# Fitting a minibinder to a bacterial helix-turn-helix protein

A glycine sits just past the end of a helix in our target, a bacterial DNA-binding helix-turn-helix protein. With no side chain, it leaves the backbone open to an approaching partner, here a helical minibinder of 79 residues.

The target: MLFAQKIKAARVRSGLLQKQLASALNIDVPMYSRIERGDRQAKKEQVILLSDILNIEREELLSLWIADKINAIIGDDKNIADKALKTIIDNRNGNKDYTHAY

The starting binder: MPPTREEVREKRERFWKSYNGARVDLLIAYLAALREARRLGMSEEVLERIERRYRRRLRSLKALAAVVQEEIDRLEARA

Backbone model:
């Protein structure tokens, strides 16, 4: 959702057509449309190329893309999602041993 | 008669979108050429020549765009 919204807005602002981005990514237009709607995950290589085409900072676009992948995995259960995210953030901010959570 | 501020903004937006279209079309042609060269088993030297030609054409496109942008900036200063 975050990634998809960002690339759609940037494409429209740039005056580019979906078929141009599909051609650049070497995919058909329906596949590009699914990526732009958030109905299909882009590959990392496609995200990097899109950042260049759309003049979006590479790290910014990659972070949105990762956020969407995480959201797809953790689903809509807010309590479980928040706990999992807190565990990940805490681990990245320090050297702590964590057990796997379900 | 000098252009209005709105007319200058419209010229800038129209040019920017046209430039982006041309820039992406150039990229599409380059990527297609690389894919075909690789499919045909062409040497690394050939792939590098294709890339150098693309970069040169992109620089030329940017240089032409800069001339147009300078004129739009001049019109904006008068609006």
């Amino acid at each position: 959702m975050l990634f998809a919204q960002k690339i759609k807005a940037a494409r429209v602002r740039s005056g580019l057509l979906q078929k141009q981005l599909a051609s650049a990514l070497n995919i058909d237009v329906p596949m590009y449309s699914r990526i732009e709607r958030g109905d299909r995950q882009a590959k990392k290589e496609q995200v990097i190329l899109l950042s260049d085409i759309l003049n979006i900072e590479r790290e910014e676009l990659l972070s949105l893309w990762i956020a969407d992948k995480i959201n797809a995995i953790i689903g809509d259960d807010k309590n479980i999602a928040d706990k999992a995210l807190k565990t990940i953030i805490d681990n990245r901010n320090g050297n702590k041993d964590y057990t796997h959570a379900y | 008669m000098p252009p209005t501020r709105e007319e200058v903004r419209e010229k800038r937006e129209r040019f920017w979108k046209s430039y982006n279209g041309a820039r992406v079309d150039l990229l599409i042609a380059y990527l297609a050429a690389l894919r075909e060269a690789r499919r045909l088993g062409m040497s690394e030297e050939v792939l590098e020549r294709i890339e150098r030609r693309y970069r040169r054409r992109l620089r030329s496109l940017k240089a032409l765009a800069a001339v147009v942008q300078e004129e739009i900036d001049r019109l904006e200063a008068r609006a």

All structures here are computed, and every gain or loss is a model's judgment of the interface, not a measurement.

That glycine is the target's Gly15. The binder's first helix runs past it and along a surface that includes the target's Leu16, Gln20, Ala24 and Ile53. Each step makes two substitutions in the best design so far and is compared with that design.

## Ile28→Ser and Arg35→Ile

What happens when one first-helix position turns polar and another hydrophobic? The modelled interface deteriorates sharply, leaving no reliable placement for the binder. Ile28 had rested against the target's Gln20, Ser23 and Ala24, and Arg35 against its Asn26. Serine probably covers too little of that surface, though either substitution could be responsible.

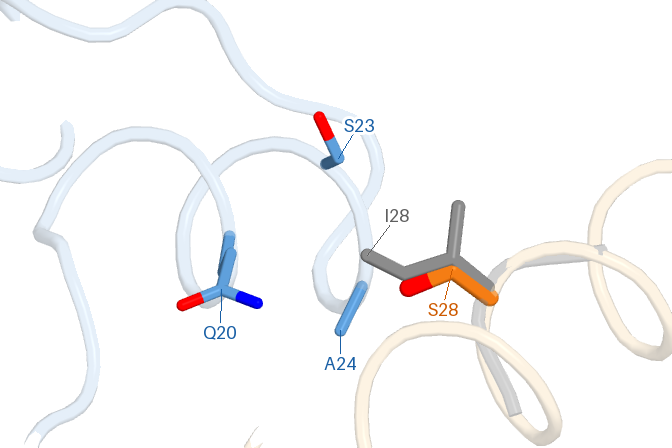
Ile28→Ser overlaid on the earlier pose near Gln20, Ser23 and Ala24, with the old side chain gray, the new one orange and target residues blue. Here and below, any dashes link polar atoms that lie close in one sampled model; the description keeps to bonds found in a majority of the models.

## Arg23→Tyr and Leu27→Ile

How do an aromatic ring and a leucine isomer fare mid-helix? They bring a large predicted loss, and the binder's position becomes uncertain. Both original residues met the target's Ile53, Arg23 by hydrogen bonding to its backbone and Leu27 by nonpolar contact. Tyrosine may miss that bond, while isoleucine branches closer to the backbone and may fit differently.

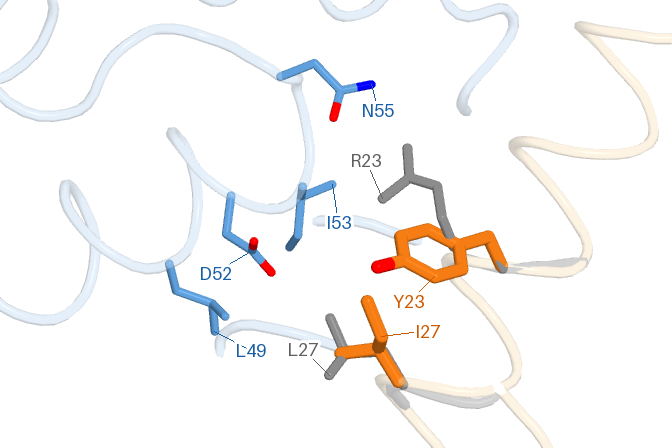
Arg23→Tyr and Leu27→Ile overlaid on the earlier pose, near the target's Asp52 and Ile53.

## Leu27→Phe and Arg35→Ala

And if position 27 grows while 35 shrinks? The variant ranks far lower, with no convincing docked arrangement. Phenylalanine may be too bulky for leucine's place against the target's Ile53, and alanine is probably too short to reach its Asn26.

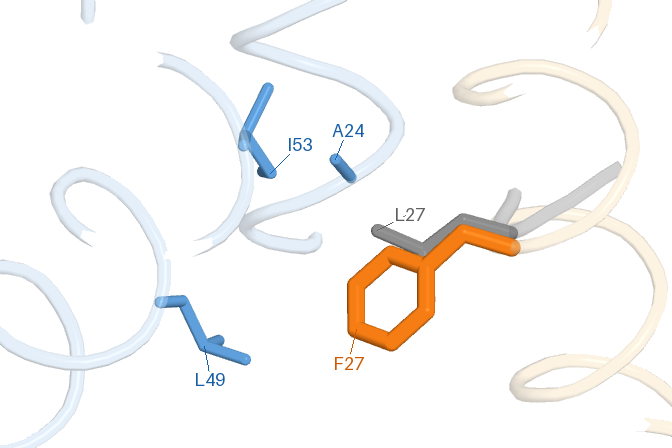
Leu27→Phe beside the target's Ala24, Leu49 and Ile53.

## Lys17→His and Leu64→Lys

What does one substitution in each helix do? The modelled interface improves, making this the best design so far. Lys17 simply leaned on the target's Gly15. His17 keeps that contact, adds the target's Ser14 and hydrogen bonds to the backbone of its Arg13.

Helix ends expose carbonyl oxygens, which a histidine ring can serve as a donor. That plausibly explains the gain, although Lys64, without a lasting target contact, could help indirectly.

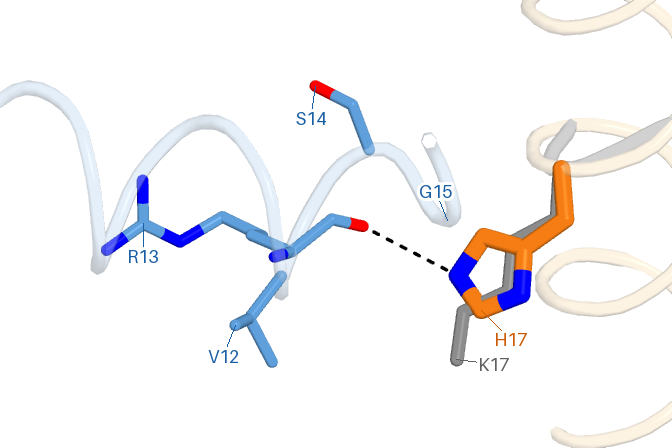
Lys17→His beside the target's Arg13, Ser14 and Gly15.

## Arg23→Gln and Ile28→Tyr

How does the updated binder take glutamine and tyrosine? It underperforms badly in silico, and the model cannot place it with confidence. Glutamine lacks the length and charge Arg23 brought to the target's Ile53 backbone. Tyrosine may also crowd Ile28's spot against the target's Gln20, Ser23 and Ala24.

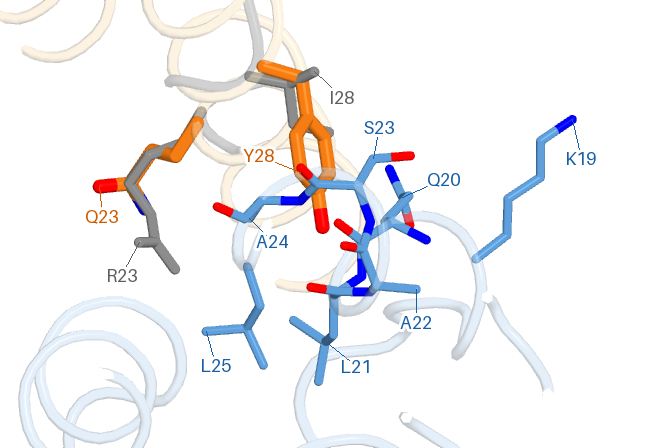
Ile28→Tyr and Arg23→Gln overlaid on the earlier pose, with the target's Gln20, Ser23 and Ala24.

## His17→Tyr and Gly21→Tyr

What about two tyrosines a helical turn apart? The result is a predicted loss. Tyr17 still touches the target's Ser14 and Gly15 but drops the bond to its Arg13 backbone, which the binder's Trp16 picks up. Tyr21 lies against the target's Gln20, which glycine only grazed. These new contacts apparently do not compensate.

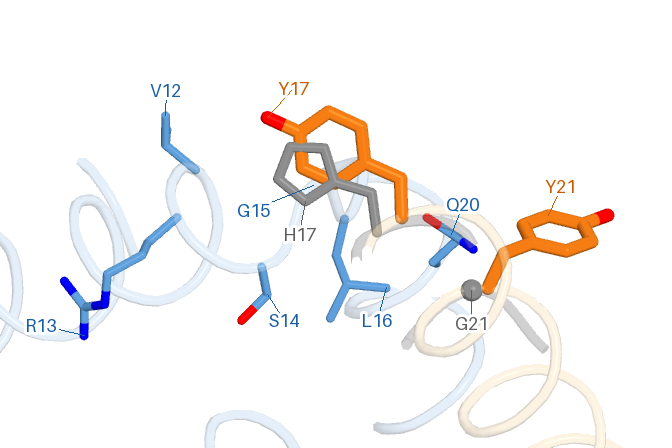
His17→Tyr and Gly21→Tyr near the target's Arg13, Ser14, Gly15 and Gln20.

## Asp25→Asn and Ala29→Val

Does it matter if a charge goes and an alanine grows? The ranking hardly moves, so neither substitution is kept. Asn25 loses aspartate's hydrogen bond to the target's Gln20, and the binder's Leu31 slips off the target's Ala24. Position 29 has no regular contact either way. Asp25's bond seems dispensable, perhaps because water can replace it.

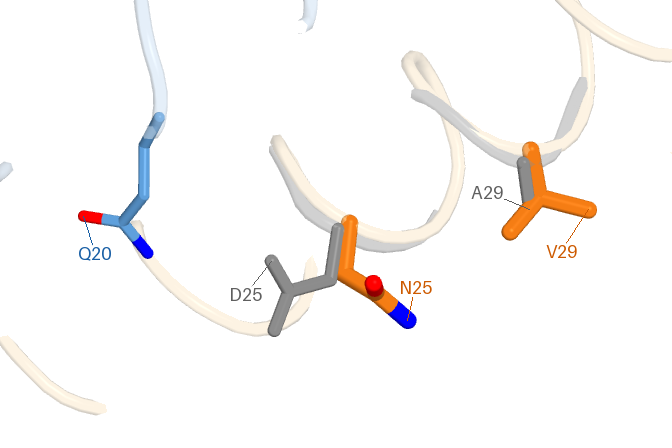
Asp25→Asn and Ala29→Val, with the target's Gln20.

## Arg23→Lys and Val24→Ala

What follows from two seemingly conservative substitutions? A steep predicted loss follows, with no dependable binding position. Lysine keeps the charge but lacks arginine's flat, multi-donor tip for engaging the target's Ile53 backbone. Alanine removes the methyl groups Val24 set against the target's Leu16 and Gln20. Either could be costly.

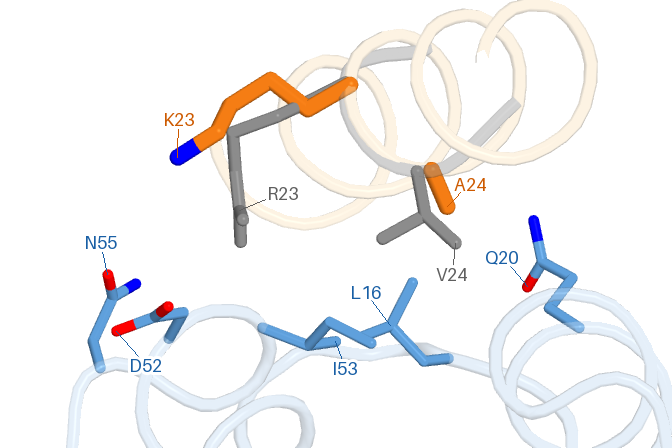
Arg23→Lys and Val24→Ala overlaid on the earlier pose, near the target's Leu16, Gln20 and Ile53.

## Asn20→Leu and Arg23→Lys

How does the same lysine do alongside a new leucine? This pair also ranks far lower, and its placement is unresolved. The binder's Asn20 had hydrogen bonded to the target's Ser14 backbone while touching its Leu16. Leucine's side chain cannot make that bond, so both backbone anchors, at positions 20 and 23, may be compromised.

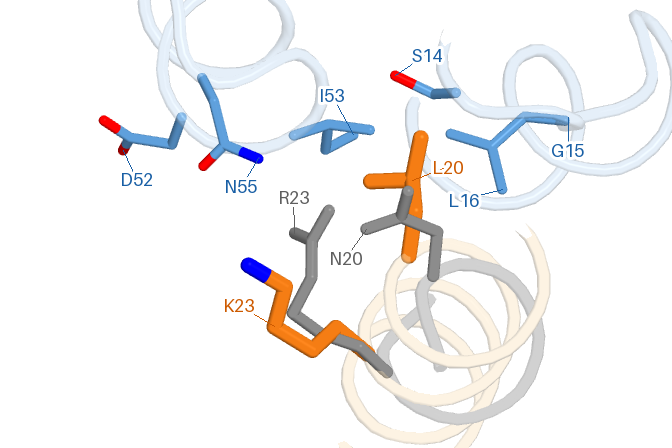
Asn20→Leu and Arg23→Lys overlaid on the earlier pose, near the target's Ser14, Leu16 and Ile53.

## Asp25→Glu and Ile28→Tyr

What comes of a longer acid paired with tyrosine? The modelled interface deteriorates severely, with no trustworthy fit. Both original residues contacted the target's Gln20. Since losing Asp25's bond was tolerated earlier, suspicion falls on Tyr28, whose ring may be too large against the target's helix.

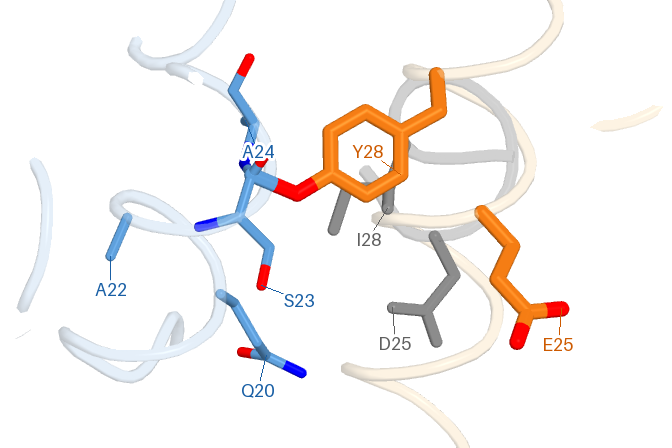
Ile28→Tyr and Asp25→Glu beside the target's Gln20, Ser23 and Ala24.

## His17→Asn and Val24→Ile

What if position 17 gets smaller and 24 larger? The design ranks much lower. Asn17 only brushes the target's Ser14 and Gly15, and the bond to its Arg13 is gone. Ile24 keeps valine's contacts and adds the target's Leu21, but the binder's Ile28 loses the target's Gln20. Asparagine may fall short, while the extra bulk at 24 may nudge the helices apart.

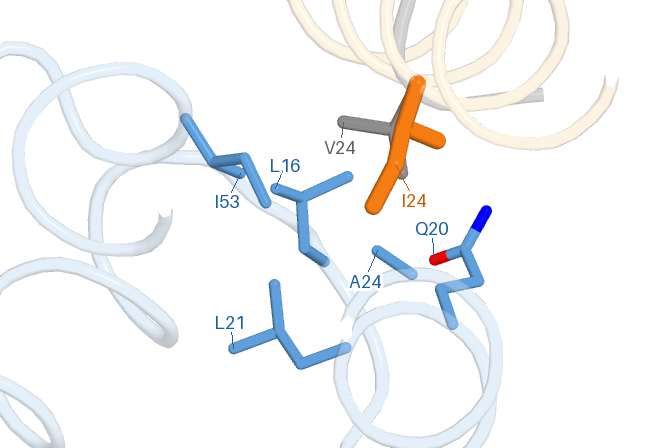
Val24→Ile among the target's Leu16, Gln20 and Leu21.

## Gly21→Gln and Ala33→Lys

What do two long polar side chains bring to the first helix? They bring a predicted gain, and this becomes the best design so far. Where Gly21 scarcely met the target, Gln21 hydrogen bonds to the target's Gly15 backbone, and its own backbone bonds to the target's Gln20. The binder's Asn20 also settles against the target's Ser14.

Glutamine's amide suits an exposed loop backbone, and replacing glycine generally steadies a helix. Lys33 makes no persistent target contact, but its share cannot be separated.

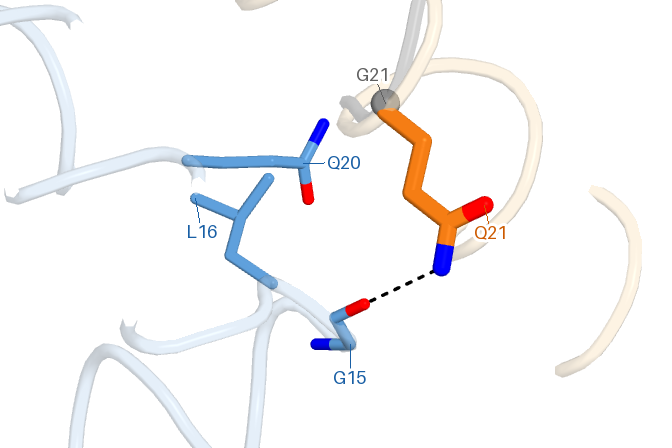
Gly21→Gln beside the target's Gly15, Leu16 and Gln20.

## Glu10→Ala and Leu58→Tyr

Does trimming a glutamate and adding a second-helix ring register? The modelled interface is essentially unchanged. Neither position holds a contact with the target before or after, which probably explains the indifference. Neither substitution is carried forward.

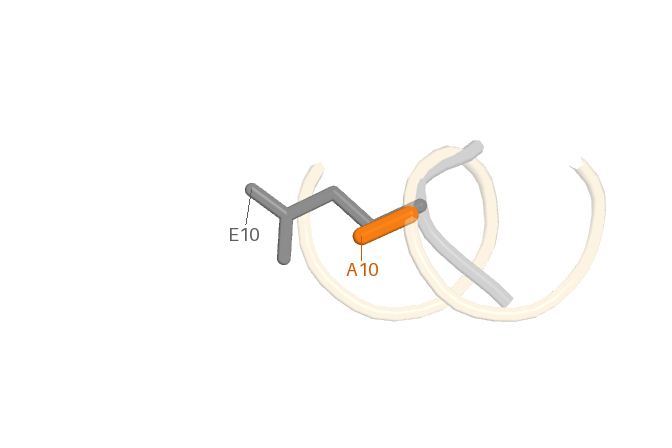
Glu10→Ala, with no target residue near enough to draw.

## Arg23→Ser and Leu27→Gly

What happens when two mid-helix side chains are cut back? The predicted loss is large, and the binder has no well-defined position. Serine is unlikely to reach the target's Ile53 backbone as Arg23 did, and glycine offers nothing in place of Leu27's packing there. Glycine may loosen the helix too.

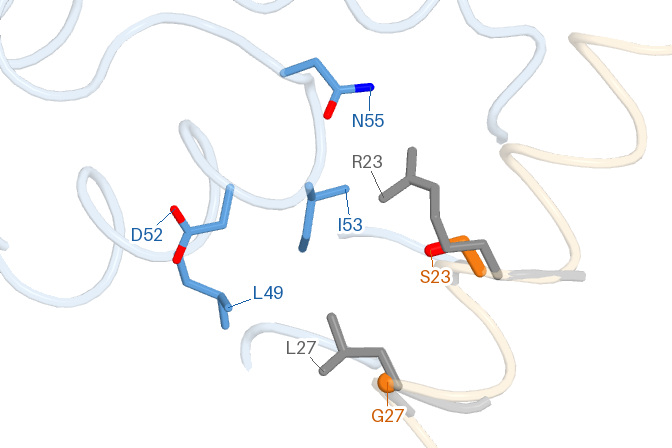
Arg23→Ser and Leu27→Gly overlaid on the earlier pose, near the target's Leu49 and Ile53.

## Ser18→Ala and Arg55→Gly

How does a smaller residue in each helix fare? The variant ranks about level and is not kept. Neither the old nor the new residues engage the target consistently, even though position 18 is next to the binder's His17.

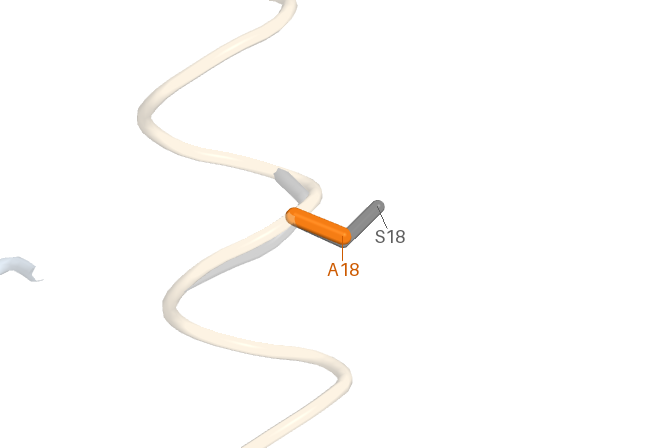
Ser18→Ala, with no target residue close enough to show.

## Phe15→His and Leu58→Tyr

What about histidine and tyrosine replacing two hydrophobic residues? In silico, it is a draw. Both positions remain without stable target contacts. The binder's Val24 picks up contact with the target's Gln20, to no evident benefit, and the best design so far stands.

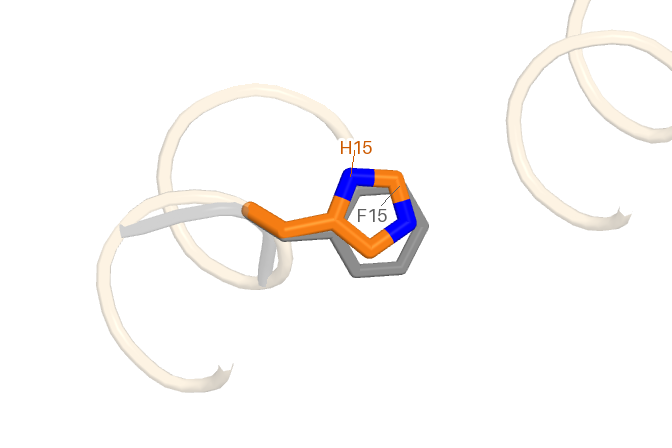
Phe15→His, with no target residue in drawing range.

## Gln21→Met and Leu31→Met

How does a pair of methionines compare? It underperforms in silico. Met21 keeps the backbone bond to the target's Gln20 and touches its Leu17, but loses the bond to its Gly15. Met31 retains the target's Ala24 and adds its Leu49. The extra packing seems a poor trade for glutamine's hydrogen bond.

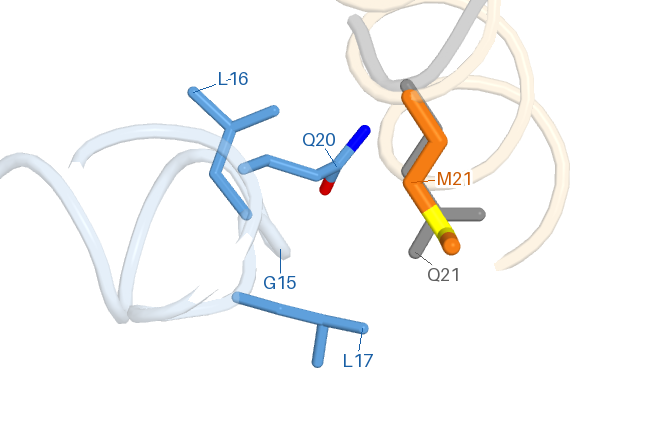
Gln21→Met beside the target's Gly15, Leu17 and Gln20.

## Asn20→Thr and Gln21→Tyr

What if two neighboring amides give way to hydroxyl-bearing residues? The ranking falls a long way, and no credible complex emerges. The binder's Asn20 and Gln21 had bonded to the backbones of the target's Ser14 and Gly15, respectively. Threonine may be too short, and tyrosine too bulky, to reproduce that arrangement.

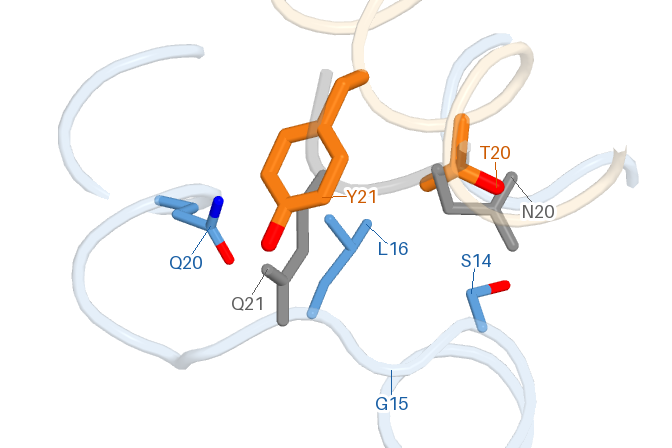
Gln21→Tyr and Asn20→Thr near the target's Ser14, Gly15 and Gln20.

## What this target wants from a binder

The best design overall carries Lys17→His, Gly21→Gln, Ala33→Lys and Leu64→Lys. It ranks higher than the start, and its interface is predicted with confidence.

Its sequence: MPPTREEVREKRERFWHSYNQARVDLLIAYLAKLREARRLGMSEEVLERIERRYRRRLRSLKAKAAVVQEEIDRLEARA

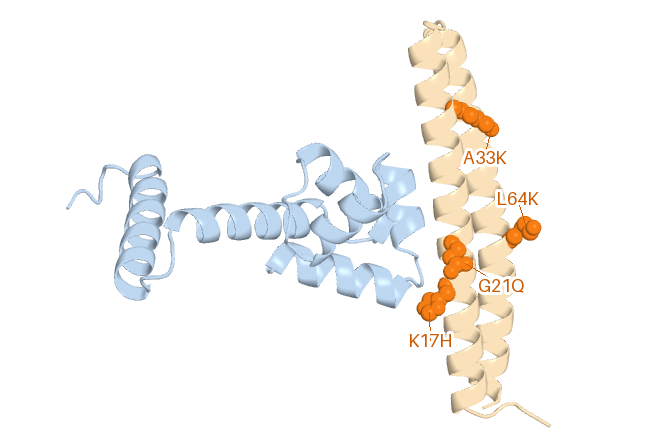
The final complex, with the target pale blue, the binder pale orange and side chains that differ from the start as orange spheres.

The predictions favor side chains that hydrogen bond to exposed target backbone. The binder's His17, Asn20 and Gln21 meet the target's Arg13, Ser14 and Gly15 in turn, while the binder's Arg23 reaches the target's Ile53. Every variant that replaces Arg23 ranks far lower, even with lysine, though always alongside another substitution.

Beside these, the predictions favor modest aliphatic side chains: Val24 on the target's Leu16, Leu27 on its Ile53, and Ile28 on its Gln20, Ser23 and Ala24. The binder's Leu31 and Arg35 extend the interface to the target's Ala24 and Asn26, with less evidence of their importance. Asp25 and the tested positions away from the target look more forgiving.

Because substitutions come in pairs, individual preferences remain inferences. Still, the models argue against aromatic rings at 27 or 28, against shrinking the aliphatic side chains at 24, 27 and 28, and against trading a hydrogen bond to the target's backbone for more packing.